User: The target is LIV-I protein F, the ATPase component of a bacterial high-affinity branched-chain amino acid ABC transporter: MLKLDNINLYYGVIHALKNISLEVEQGEIVTLIGANGAGKTSTLRAISGLEPIKSGNITFKGSPLNKVPSNKIVSLGLSHVPEGRRVFPELTVMENLELGAYLRKDKAGIKQDLEIVFSKFPRLKEREKQAAGTLSGGEQQMLAIGRALMNRPEMLLLDEPSMGLAPLVVKDIFDTIVEINKSGTTVLLVEQNANMALAIAHRAYVLETGKMVTSGNAQDLLNDAAIKNAYLGE

The starting binder is this nanobody: QVQLVESGGGLVQAGGSLRLSCVVSGSTIDDSIMGWYRQAPGKQRELVAAILASGKEYYVDSVKGRFTISKDNAKKTVYLQMNSLKPEDTADYFCNLQLDLYGDDEVWGQGTQVTVSS

What is the site like?

Model: It spans target helices, a strand and loops. Nonpolar and aromatic residues such as Val74, Phe88, Leu99 and Tyr102 lie among charged ones, including Arg86, Glu95, Glu98 and Arg147. Numbering is sequential along each chain, with no antibody scheme, and both chains have a Leu99 and a Tyr102. The structures and binding effects, however plausible, are predicted rather than measured. Each round is compared with the reference, the best design so far.

User: The first round is Y58H, in CDR2. Binder Tyr58 rests against target Glu95, Glu98 and Leu99. What happens?

Model: The mutation is computed to be unfavorable, so the starting design remains the reference. The model cannot place this variant reliably, which leaves no contacts to explain the result.

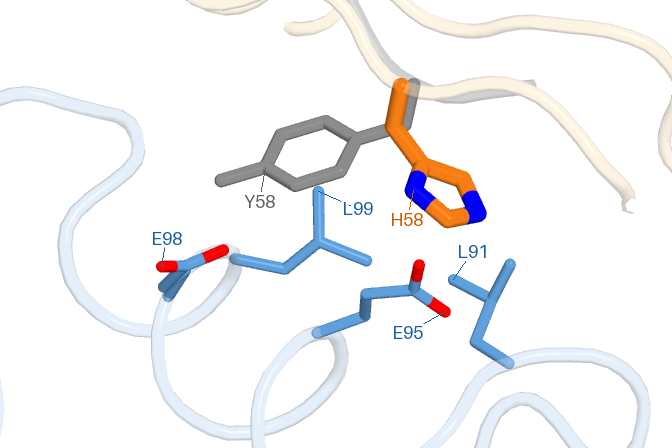
Y58H beside target Leu91, Glu95, Glu98 and Leu99, with the old side chain gray, the new one orange and target residues blue. Each close-up shows one of several predicted models, with close polar atoms joined by dashes; the discussion ignores those that don't recur across predictions.

User: What about D100N, in CDR3? Binder Asp100 only grazes target Leu50, Ser70, Val74 and Tyr102.

Model: This is expected to be a much stronger binder, and it becomes the reference. Asn100 hydrogen-bonds to the backbone of target Ser70 and sits against Ser70 and Val74. Binder Tyr102 gains contact with target Val74 and Tyr102 and a hydrogen bond to the Gly100 backbone, while binder Leu47 leaves target Phe88. A neutral amide probably suits this partly nonpolar spot because it is easier to bury than a carboxylate and can donate a hydrogen bond.

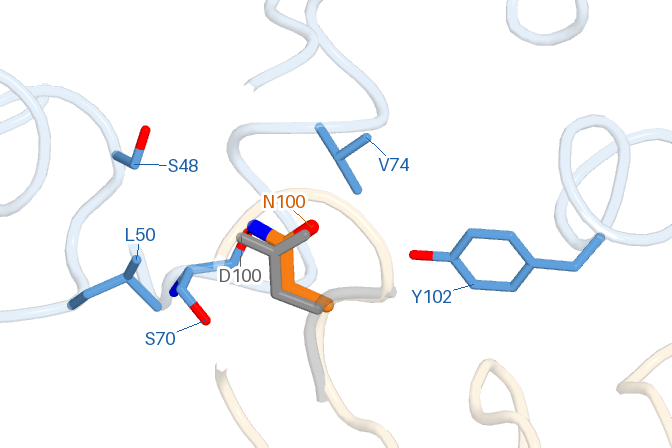
D100N with target Leu50, Ser70, Val74 and Tyr102.

User: Binder Asp104, in CDR3, forms salt bridges with target Arg45 and Arg86. How does D104Y fare?

Model: By the model it is less likely to bind, and it is dropped. Tyr104 lies against target Arg45, Leu50, Pro82 and Arg86, without the salt bridges. Binder Lys64 pairs with target Glu95, but binder Tyr102 loses its contact with target Asn151 and its hydrogen bond to the Arg147 backbone. The cost may come from the lost charge pairing, from a bulky ring displacing the loop, or both.

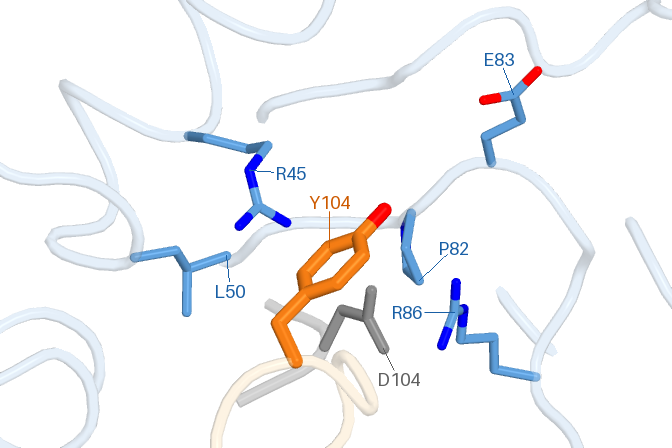
D104Y with target Arg45, Leu50, Pro82 and Arg86.

User: And Y58T? In the reference, binder Tyr58 touches target Leu91, Glu95, Glu98 and Leu99, and hydrogen-bonds to Glu98.

Model: A much weaker binder is expected, so Tyr58 stays. Thr58 reaches only target Leu91 and Glu95. Binder Ala53 and Lys64 gain polar contacts, but CDR3 loses hydrogen bonds to target Tyr102 and Arg147. Threonine seems too short to cover the helix surface that the ring spans.

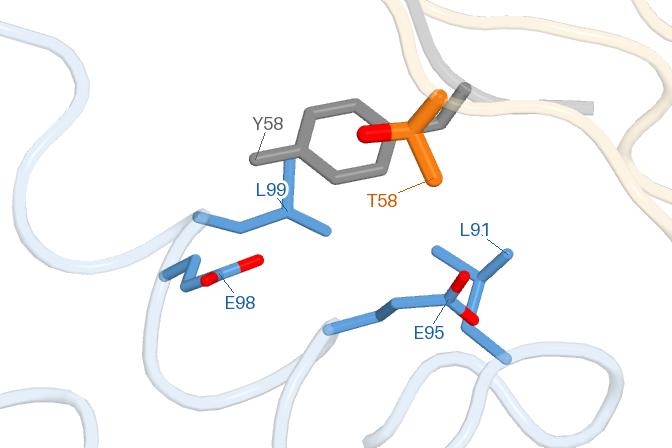
Y58T with target Leu91, Glu95, Glu98 and Leu99.

User: The next round pairs L101F and Y102W in CDR3. Binder Leu101 contacts target Phe88, Leu99, Tyr102 and Arg147. Binder Tyr102 sits in a pocket that includes target Val74, His80, Gly100, Ala148 and Asn151. What is predicted?

Model: The pair is computed to be unfavorable, and neither is kept. Phe101 has the same neighbors as leucine but loses the backbone hydrogen bond to target Tyr102. Trp102 retains only target Val74 and His80. Tryptophan may be too large for the pocket, though this round cannot separate the two mutations.

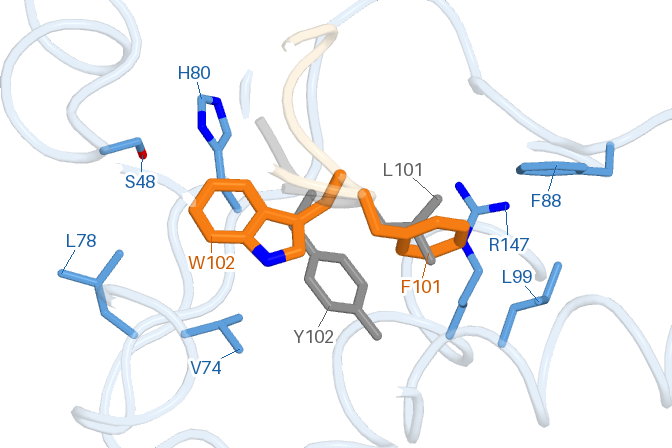
L101F and Y102W with target Val74, His80, Phe88, Leu99 and Arg147.

User: Binder Leu99, also in CDR3, just brushes target Asn71 and Tyr102. What does L99N do?

Model: It makes binding less likely, by the model, and the reference stands. Asn99 meets target Asn71 and makes a backbone hydrogen bond to target Tyr102. However, binder Asn100 loses its hold on target Ser70, and binder Leu101 loses its own bond to target Tyr102. Position 99 may therefore influence how the adjoining loop residues sit.

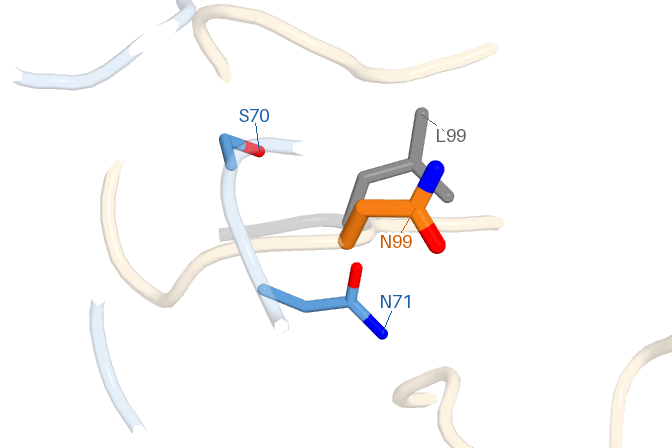
L99N with target Ser70 and Asn71.

User: What about Y102F? Besides occupying its pocket, binder Tyr102 hydrogen-bonds to the backbone of target Gly100 and Arg147.

Model: This mutation is computed to be favorable and joins D100N in the reference. Phe102 gives up those hydrogen bonds, yet keeps the pocket contacts and also packs against target Arg147. The hydroxyl's bonds may not have repaid the cost of stripping away its water, making the ring the valuable part.

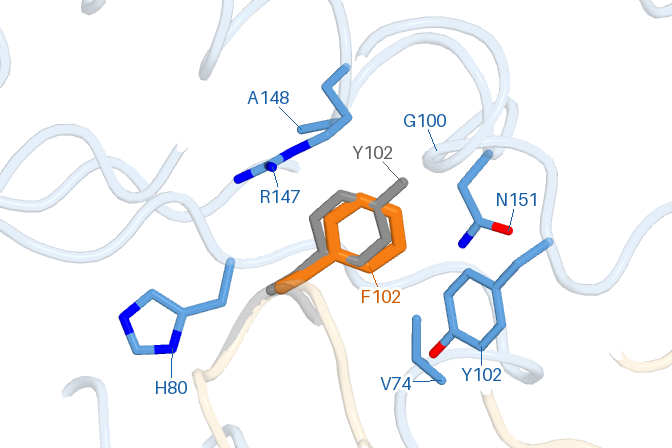
Y102F with target Val74, His80, Gly100, Tyr102, Arg147, Ala148 and Asn151.

User: Now N100Y comes with L101M. Binder Asn100 hydrogen-bonds to target Ser70 and touches Val74, while binder Leu101 lies against target Phe88, Leu99, Tyr102 and Arg147. What follows?

Model: The model finds this design far less likely to bind, so both are discarded. Tyr100 contacts target Leu50, Ser70, Val74 and His80 without the hydrogen bonding, and Met101 merely skims target Tyr102. Binder Phe102 shifts from target Val74, Ser79 and His80 toward Phe88. The new tyrosine may crowd it out of the pocket, but either mutation could contribute.

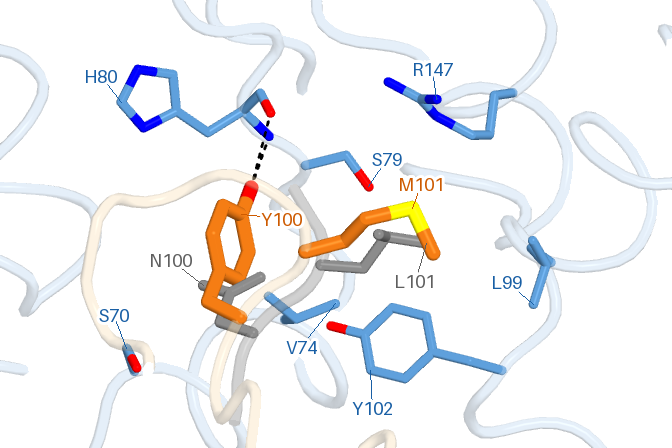
N100Y and L101M with target Ser70, Val74, His80, Leu99 and Tyr102.

User: How about Y58F with D104G? Binder Tyr58 hydrogen-bonds to target Glu98, and binder Asp104 now has a salt bridge with target Arg86.

Model: Together they are expected to give a stronger binder, and both are carried forward. Phe58 covers target Leu91, Glu95, Glu98 and Leu99 without the hydrogen bond, while Gly104 hardly reaches Arg86. Binder Leu52 loses contact with target Leu99, as does binder Leu101 with target Arg147. Ring packing may suffice at 58, and glycine may let CDR3 relax, but neither can be credited alone.

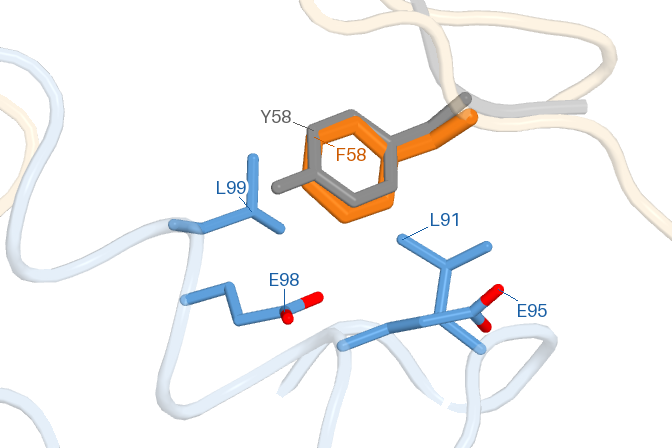
Y58F with target Leu91, Glu95, Glu98 and Leu99.

User: Binder Leu99 still makes only glancing contact with target Asn71 and Tyr102. What does L99R give?

Model: It is computed to be about neutral, and the reference keeps leucine. Arg99 rests against target Asn71, and binder Asp31 gains a salt bridge with target Lys72. Unlike asparagine, arginine leaves the neighboring hydrogen bonds intact, which may be why it is tolerated.

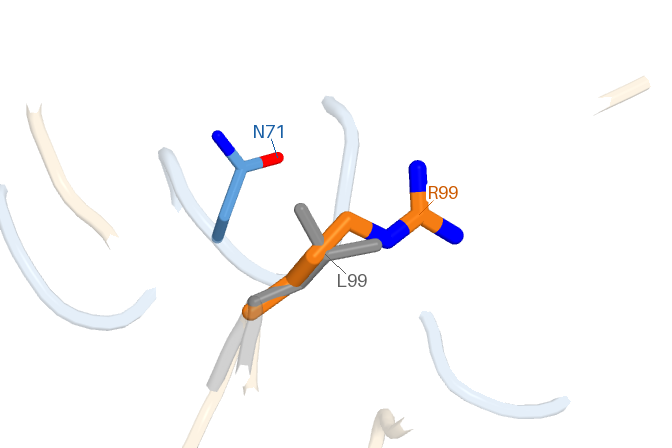
L99R with target Asn71.

User: Next are F58Y and F102I. Binder Phe58 lies on target Leu91, Glu95, Glu98 and Leu99, and binder Phe102 contacts target Val74, His80, Gly100, Tyr102, Arg147, Ala148 and Asn151. How do they fare?

Model: The combination is computed to be strongly unfavorable and is not adopted. Tyr58 regains the hydrogen bond to target Glu98 but loses Leu91. Ile102 touches only target His80, Val81 and Ala148, and binder Asn100 loses target Val74. Earlier references accommodate Tyr58, so Ile102 is the likelier cause, though this round does not isolate it.

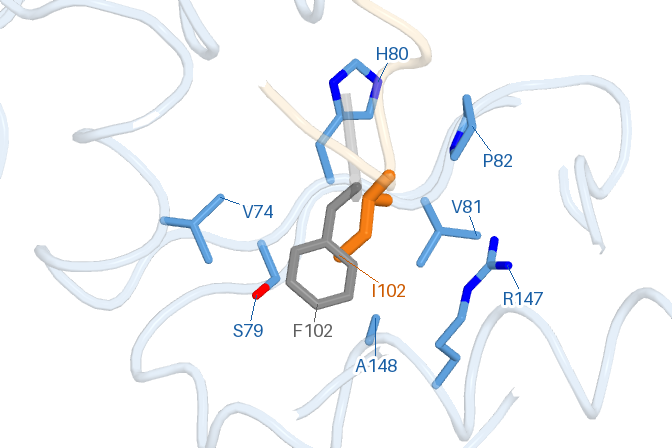
F102I with target Val74, His80, Val81, Arg147 and Ala148.

User: And F102I alone, replacing the same ring in that pocket?

Model: It is expected to be a much weaker binder, so Phe102 stays. Ile102 contacts target Leu50, His80 and Pro82, abandoning most of the pocket. Binder Asn100 again loses target Val74, and binder Leu101 loses its backbone hydrogen bond. A shorter, branched side chain apparently cannot stand in for the flat ring, even though both are hydrophobic.

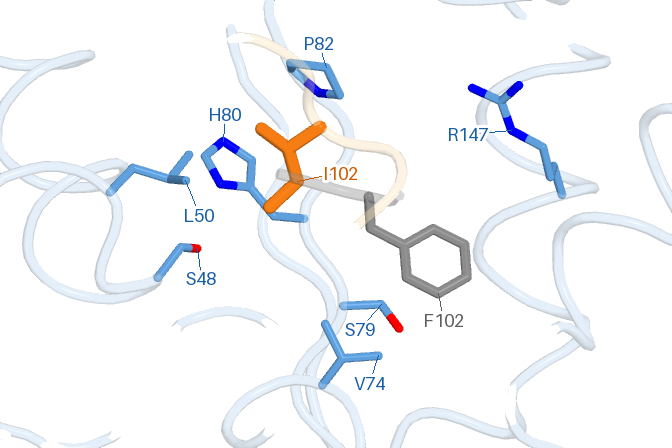
F102I with target Leu50, Val74, His80, Pro82 and Arg147.

User: Binder Ser54, in CDR2, has no consistent contact with the target. What about S54T?

Model: By the model, binding is about as likely as before, and the reference is unchanged. Thr54 only grazes target Arg104 and Lys105, so the added methyl group probably has little to act on.

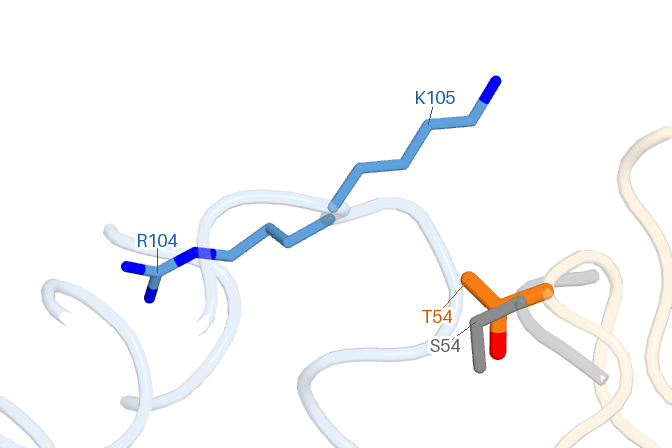
S54T with target Arg104 and Lys105.

User: What happens with L101Y? Binder Leu101 touches target Phe88, Leu99 and Tyr102, with a backbone hydrogen bond to that tyrosine.

Model: The mutation is computed to be highly unfavorable, and leucine is retained. Tyr101 keeps those interactions and adds packing and a hydrogen bond with target Arg147, while binder Leu47 gains target Phe88. These contacts do not explain the result, though crowding or burial of the hydroxyl is possible.

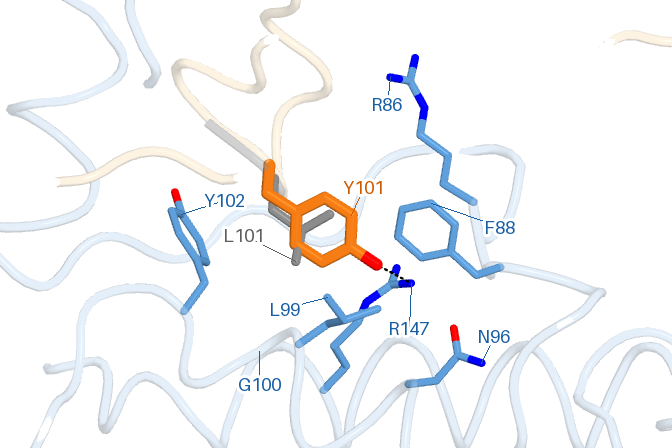
L101Y with target Phe88, Leu99, Tyr102 and Arg147.

User: Which design is best overall?

Model: The one carrying Y58F, D100N, Y102F and D104G. It is expected to be a much stronger binder than the start, and its interface is predicted with confidence. Its sequence is: QVQLVESGGGLVQAGGSLRLSCVVSGSTIDDSIMGWYRQAPGKQRELVAAILASGKEFYVDSVKGRFTISKDNAKKTVYLQMNSLKPEDTADYFCNLQLNLFGGDEVWGQGTQVTVSS

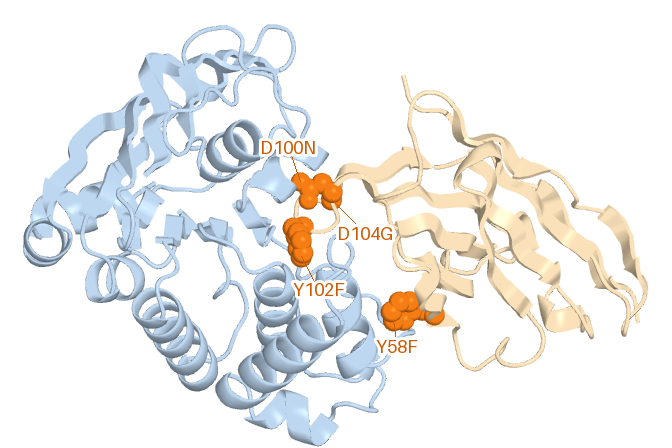
The final complex, with the target pale blue, the binder pale orange and the side chains that differ from the start as orange spheres.

User: What does this target want from a binder?

Model: The predictions favor an interface centered on binder positions 100 to 102. At 100 they favor a neutral amide that hydrogen-bonds to the target Ser70 backbone. At 101 they favor leucine against target Phe88, Leu99 and Tyr102, and at 102 a plain phenyl ring in the pocket around target Val74, His80 and Ala148. In CDR2, they prefer a six-membered aromatic ring at 58, lying across target Leu91, Glu95, Glu98 and Leu99. Binder position 104 can do without its salt bridge, at least as glycine alongside Phe58, while Thr54 and Arg99 make little difference.

They disfavor histidine or threonine at binder position 58, asparagine at 99, aspartate at 100, tyrosine at 101 or 104, and isoleucine at 102. Larger rings at 100 and 102 are suspect too, although they appear only in paired mutations. Overall, the predictions favor side chains that fit their place and leave CDR3 seated over those that simply add contacts.